Student: The starting design is a 73-residue minibinder: MLSLVEQFNQVAAALRRAMVESGALPEDLSDYVQSLINDPDFEDPNNDPPNYTEEELAYYRRIRELFRRIKAE

Its target is an M15 family metallopeptidase from Sphingobacterium: MDKRLNFADKVSLERINKLHPILRNEVKELYLDINFALPKGIRLRISQGLRTISEQDALYAQGRTTKGKIVTQSIGGKSYHNYGLAFDFVLIYDLDGNGTFESVKWDENKYWMQVVNHFKKNGFKWGGDWRFKDSPHFEKTFGVTIQQALNRMKAGDVIYDNKTTYININKI

This is the structural model for those sequences.
């Protein structure tokens, strides 16, 4: 019986399961380890994982051809999220001790940095290290650029899993 | 004294928070700013997004100005 599962966030496990097949098992294990190590009352949430090319195109349409405000300048295929090679995280808090984790915090506090260091130690790149920062963001790309990933998708150099299309990646 | 890049990152975070608070941006959509810096039209002073609040638009214009200055270095 894996005790770490009792502390796991169901939404997060579902999102991890939709990442690129090459990453799923590694991210799940890393998630379970660091989430279990956080203090009682703090949990790790995977806030965004796979965002398909179709989902990205729908976000692009918002504020242009569909209702809402503009929230992205990227059409589908221009994010590693579109290939399941990136995820975002946040920390969720049970501030009143009632057993529900209703508060989300974005501050790069010591717990945020514990999560960051854990994933970085295992070869993930952190968006908080970028010149123009994306503090929730992690990616592991296996040397595949966005343009290469898009080209593979267009050429049908892909695998199918869970009714989702992923690019082929040869692990080095 | 904050560098131009540090100022950009602070104001970009403020824009994202303002949009989340107004309901325009889900909390789990953090890559909006990355999409801006990769858009060739971002630097155009006449390319303001429609339907932003006064606060959102002020932050947007500030990061655009900062980005232009950073690139000029």
């Amino acid at each position: 019986m894996d005790k770490r599962l009792n502390f796991a966030d169901k939404v997060s496990l579902e999102r991890i399961n939709k990442l690129h097949p090459i990453l799923r098992n590694e991210v799940k294990e890393l998630y379970l380890d660091i989430n279990f190590a956080l203090p009682k009352g703090i949990r790790l949430r995977i806030s965004q994982g796979l965002r398909t090319i179709s989902e990205q195109d729908a976000l692009y349409a918002q504020g242009r051809t569909t209702k809402g405000k503009i929230v992205t300048q990227s059409i589908g295929g221009k994010s590693y999220h579109n290939y399941g090679l990136a995820f975002d995280f946040v920390l969720i808090y049970d501030l009143d001790g009632n057993g529900t984790f209703e508060s989300v915090k974005w501050d790069e506090n010591k717990y945020w940095m514990q999560v960051v260091n854990h994933f970085k130690k295992n070869g993930f790149k952190w968006g908080g290290d970028w010149r123009f920062k994306d503090s929730p963001h992690f990616e592991k790309t296996f040397g595949v650029t966005i343009q290469q990933a898009l080209n593979r998708m267009k050429a049908g150099d892909v695998i199918y899993d869970n009714k989702t299309t992923y690019i082929n990646i040869n692990k080095i | 004294m904050l560098s131009l890049v540090e100022q950009f990152n602070q104001v970009a975070a403020a824009l994202r928070r303002a949009m989340v608070e107004s309901g325009a941006l889900p909390e789990d959509l953090s890559d909006y700013v990355q999409s801006l810096i990769n858009d060739p039209d971002f630097e155009d002073p006449n390319n303001d997004p429609p339907n932003y609040t006064e606060e959102e638009l002020a932050y947007y214009r500030r990061i655009r100005e900062l980005f232009r200055r950073i690139k000029a270095e």

How does the binder sit?

Tutor: All structures and binding effects here are computed, and none has been tested experimentally. The binder's three helices surround target Phe132 with Phe8, Ile37, Phe67 and Ile70, while its Asn9 and Gln34 hydrogen-bond to the nearby target backbone. Its first loop lies against target Gln48 and Arg51, and its second helix runs along target Val71 to Gln73. This is our first template.

Student: What does S22K/D28N/Y32L/Q34Y do? Binder Ser22 grazes target Lys69, Asp28 pairs with target Arg15, Tyr32 covers target Val71, and Gln34 holds target Phe132's backbone.

Tutor: Predicted affinity falls sharply. The binder shifts, losing that salt bridge, the tyrosine's packing and the glutamine's hydrogen bond. Several anchors probably go at once.

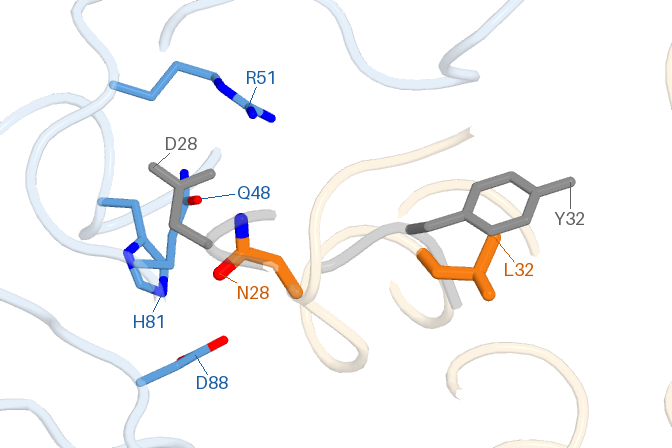
D28N/Y32L near target Gln48, Arg51 and His81, with old side chains gray, new ones orange and target residues blue. In every panel, a dashed line is a polar contact in that particular model; the text goes by what most predictions agree on, which may be fewer bonds.

Student: And E27L/D39G? These loop residues rest against target Trp106 and Gln73, respectively.

Tutor: Predicted affinity is about unchanged, so the template stays. Both contacts fade, while binder Ser35 gains a hydrogen bond to target Thr72. Neither acidic side chain seems essential.

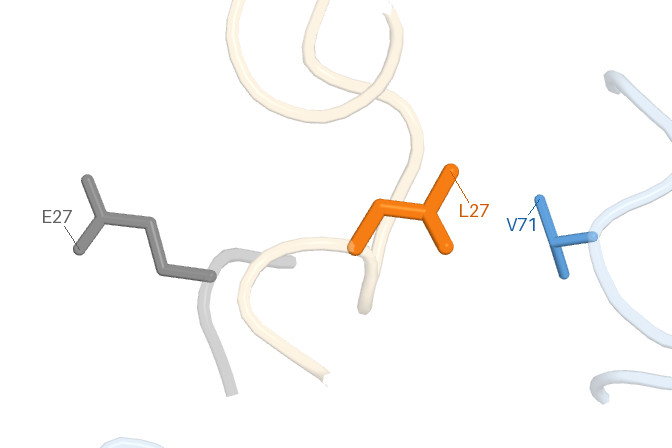
E27L with target Val71.

Student: What about N9W/M19E/S22Q/L29W? Binder Asn9 bonds to the backbone of target Arg131 and Lys133, Met19 and Ser22 skim the target's Lys69 loop, and Leu29 meets target Leu59 and Val71.

Tutor: It is expected to hurt badly. No reliable placement emerges, so contacts cannot explain it, though two bulky tryptophans may be hard to accommodate.

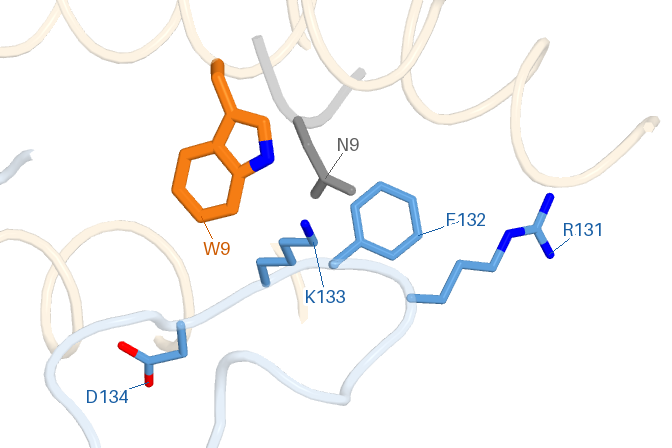
N9W with target Arg131 through Asp134.

Student: How does A24R/Q34N/Y52K/I70Y fare? Binder Ala24 and Tyr52 touch target Lys69, while binder Gln34 and Ile70 contact target Phe132.

Tutor: The modelled interface deteriorates greatly. The binder moves, and although its Tyr70 bonds to target Arg131, the other three new residues find no lasting partner. Asparagine may be too short to replace glutamine, but that mutation isn't isolated.

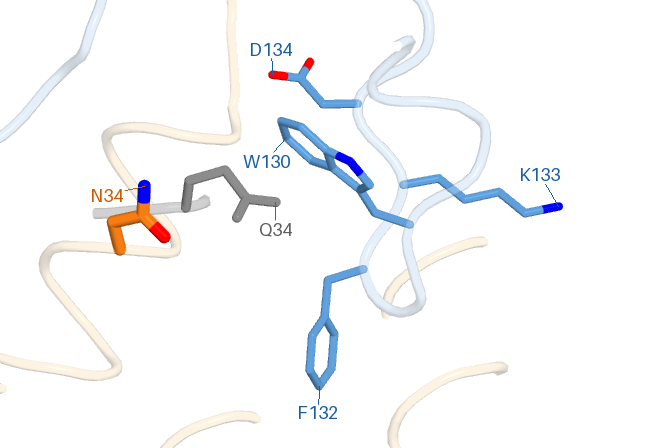
Q34N with target Trp130, Phe132 and Asp134.

Student: N9S/I70V shortens the asparagine that bonds to the target backbone and the isoleucine against target Phe132. What follows?

Tutor: Predicted affinity falls. Binder Val70 still reaches target Phe132, but binder Ser9 loses contact. The missing hydrogen bonds at position 9 are the likelier cause.

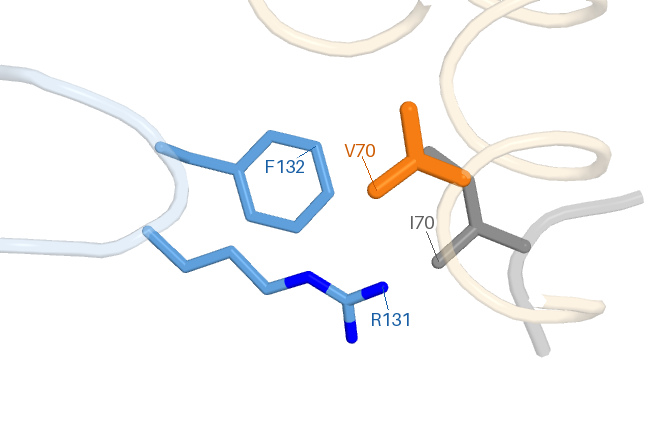
I70V with target Arg131 and Phe132.

Student: And S22G/N47Y? Binder Ser22 only brushes target Lys69, and binder Asn47, in a loop, has no steady partner.

Tutor: Predicted affinity rises, and this variant becomes the template. Both new residues scarcely touch the target, but binder Met19 now settles against target Lys69 and Val71, and binder Pro26 against target Trp106, replacing neighboring contacts. Glycine might let the first helix's end rearrange, although either mutation could be responsible.

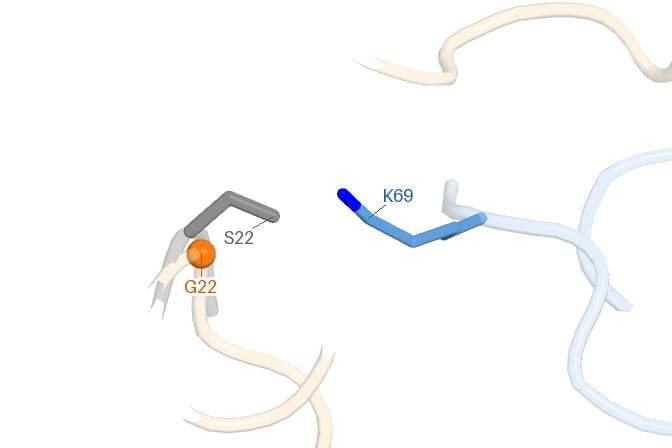
S22G with target Lys69.

Student: What of E27G/L36V? Binder Glu27 now bonds through its backbone to target Gln48 and Arg51, and Leu36 leans on target Gln73.

Tutor: Little change in affinity is expected, and the template stands. Binder Gly27 keeps both bonds, which need no side chain. Val36 nearly loses target Gln73, suggesting that this packing contributes little.

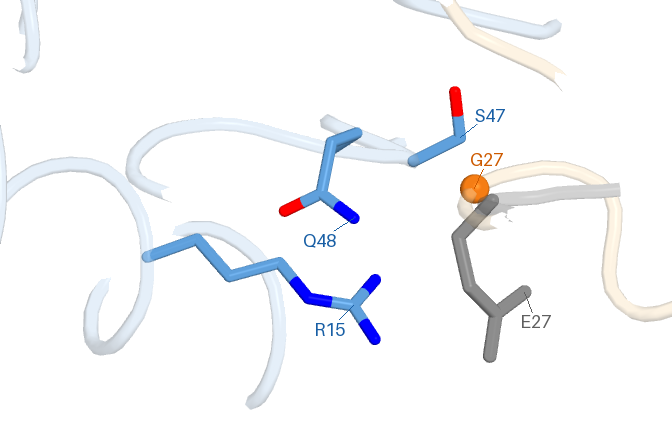
E27G with target Arg15, Ser47 and Gln48.

Student: P26N/E27F changes that same glutamate and the proline against target Trp106. What happens?

Tutor: It is expected to reduce affinity greatly. Binder Asn26 loses the tryptophan contact, and Phe27 loses its backbone bonds. Proline's rigid ring may both supply packing and shape the loop.

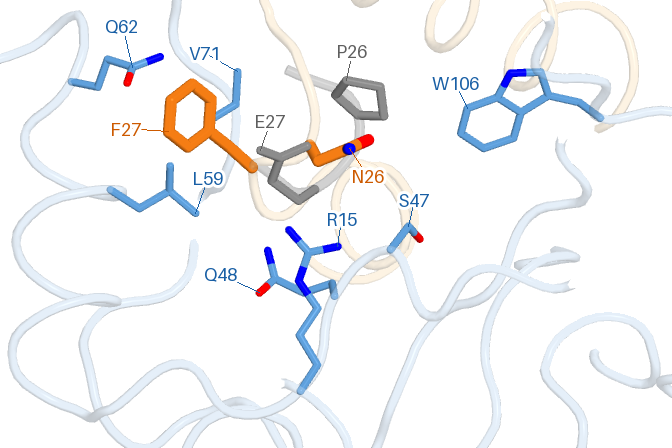
P26N/E27F with target Gln48, Val71 and Trp106.

Student: How about A12S/V20I/S30A/I63M? Of these binder residues, only Ser30 has steady contacts, touching target Gln48 and His81 and bonding to target Arg51.

Tutor: The modelled interface improves, and all four mutations join the template. Binder Ile20 reaches target Trp106, Ala30 keeps its packing and bonds to target Arg51 through its backbone, and binder Arg16 gains a salt bridge to target Asp134. The added nonpolar contact and charge pair plausibly help, though no single mutation can be credited.

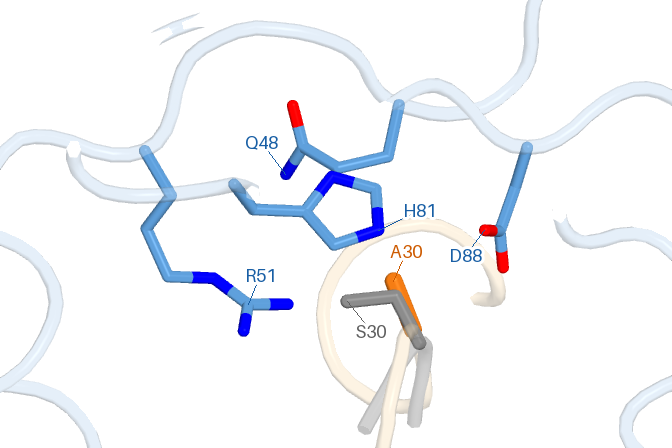
S30A with target Gln48, Arg51 and His81.

Student: And I20A/E27Y/Q34G/S35D? In order, the old residues contact target Trp106, Gln48, Phe132 and Gln73.

Tutor: Predicted affinity drops steeply. Binder Ala20 still touches the tryptophan, but Tyr27 loses its backbone bonds, Gly34 disengages, and Asp35 bonds to target Ser74 instead of Gln73. The disrupted hydrogen bonding probably matters.

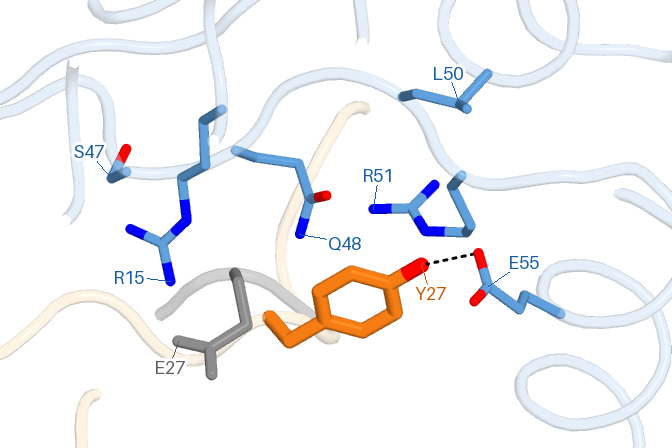
E27Y with target Arg15, Gln48 and Arg51.

Student: What does F8L/N9K/R16S/Y47R do? Binder Phe8 and Asn9 grip the target's Phe132 loop, Arg16 pairs with target Asp134, and Tyr47 grazes target Ile70.

Tutor: A large loss of affinity is predicted, with no dependable pose to inspect. Changing three of the first helix's contacts together may release that loop.

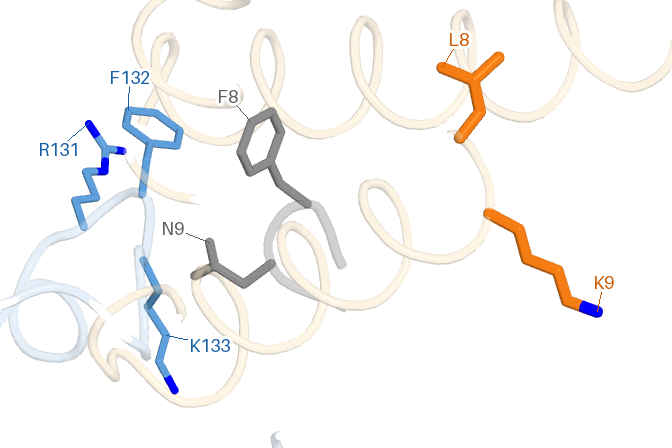
F8L/N9K overlaid on the template's pose, with target Arg131, Phe132 and Lys133.

Student: What about V5Q/A30S/D31L/I37A? Binder Val5, Ala30 and Ile37 touch target Arg131, His81 and Phe132, respectively. Binder Asp31 bonds to target Ser79 and His137, close to the like charges of target Asp88 and Asp134.

Tutor: The modelled interface deteriorates severely. Binder Gln5 gains a bond to the target backbone, but Ser30 loosens, Leu31 cannot make aspartate's hydrogen bonds, and Ala37 loses target Phe132. Those losses apparently outweigh any relief from charge repulsion.

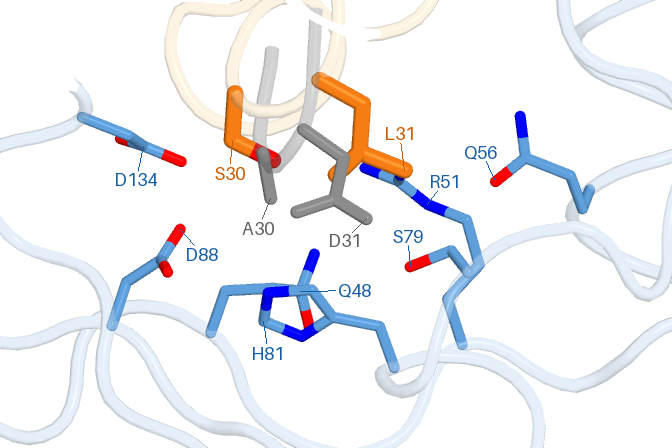
A30S/D31L with target Arg51, Ser79, His81 and Asp88.

Student: And F8W/G22T/Y32V/F67V? Both phenylalanines flank target Phe132, Gly22 skims target Lys69, and Tyr32 covers target Val71.

Tutor: This is expected to hurt greatly, and the binder's position becomes uncertain. Enlarging one ring and removing two could spoil the fit, but there are no contacts to confirm it.

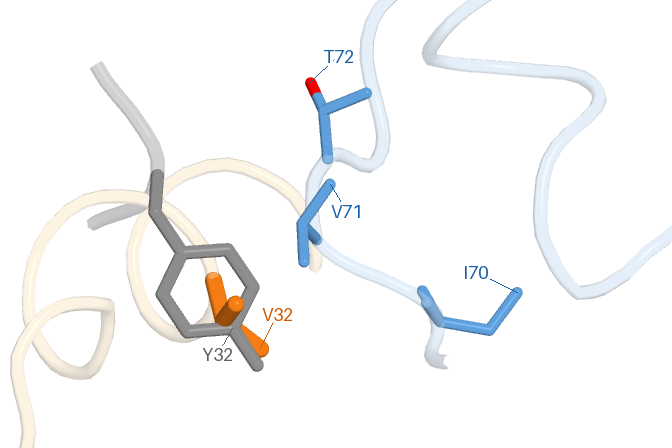
Y32V overlaid on the template's pose, with target Ile70, Val71 and Thr72.

Student: How does I20M/Q34F fare? Binder Ile20 meets target Trp106, while Gln34 touches target Trp130 and bonds to target Phe132's backbone.

Tutor: Predicted affinity falls a long way. Binder Met20 keeps its partner, but Phe34 lies against target Lys133 and Asp134 without the hydrogen bond, and binder Met19 and Pro26 lose their packing. Glutamine's amide may help align the whole interface.

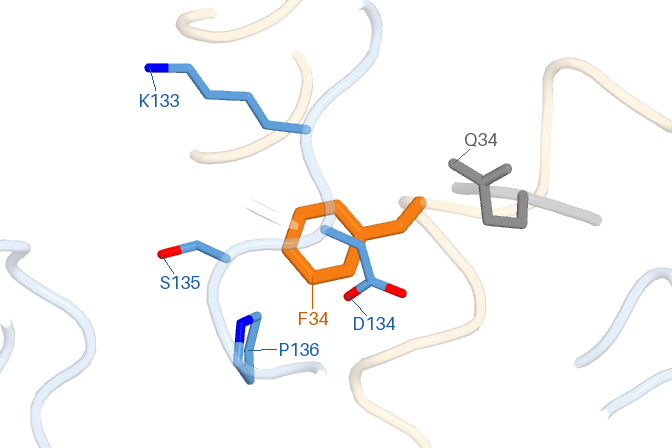
Q34F with target Lys133 through Pro136.

Student: What of V11A/M19Y/E27Y/S35A? Binder Val11 has no steady partner, Met19 touches target Lys69 and Val71, Glu27 bonds to target Gln48 and Arg51, and Ser35 to target Gln73's backbone.

Tutor: It is expected to reduce affinity sharply. Both tyrosines preserve the earlier contacts, and Tyr19 adds a bond to target Ile70. However, binder Ala35 loses serine's hydrogen bond, and binder Asp28 and Leu29 lose contacts. The missing hydroxyl or a crowded loop could be responsible.

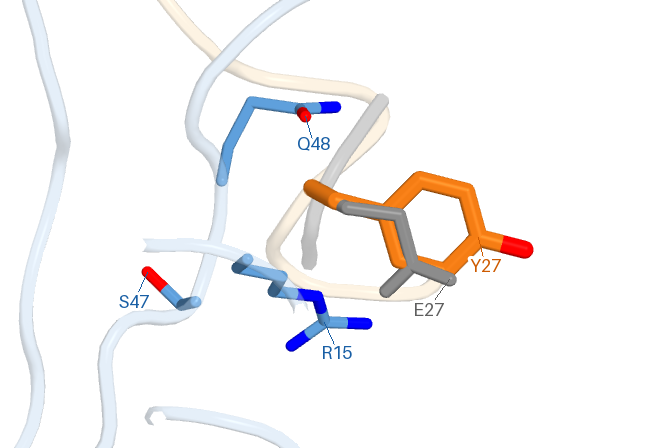
E27Y with target Arg15, Ser47 and Gln48.

Student: Which design comes out best overall?

Tutor: The template carrying A12S/V20I/S22G/S30A/N47Y/I63M, whose modelled interface is confident and far better than the starting one: MLSLVEQFNQVSAALRRAMIEGGALPEDLADYVQSLINDPDFEDPNYDPPNYTEEELAYYRRMRELFRRIKAE

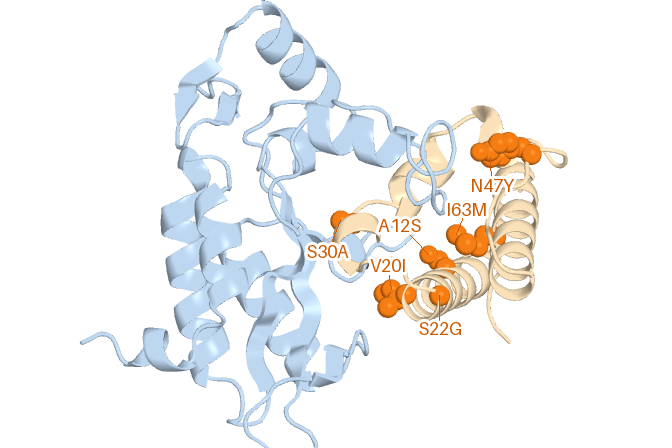
The final complex, with the target pale blue, the binder pale orange and mutated side chains as orange spheres.

Student: So what does this target want from a binder?

Tutor: The predictions favor a nonpolar cradle of binder Phe8, Ile37, Phe67 and Ile70 around target Phe132, with the amides of binder Asn9 and Gln34 and the hydroxyl of Ser35 bonding to the target backbone. They also favor binder Ile20 and Pro26 against target Trp106, binder Met19, Leu29 and Tyr32 against target Val71, and a positive Arg16 beside target Asp134. In the binder's first loop, they favor backbone hydrogen bonds, a small residue at 30 and a hydrogen-bonding Asp31.

Because the mutations come in groups, individual roles remain inferences. Still, the predictions argue against replacing binder Asn9 or Gln34, resizing the cradle, stripping polar groups from 31 or 35, or putting an aromatic ring at 27.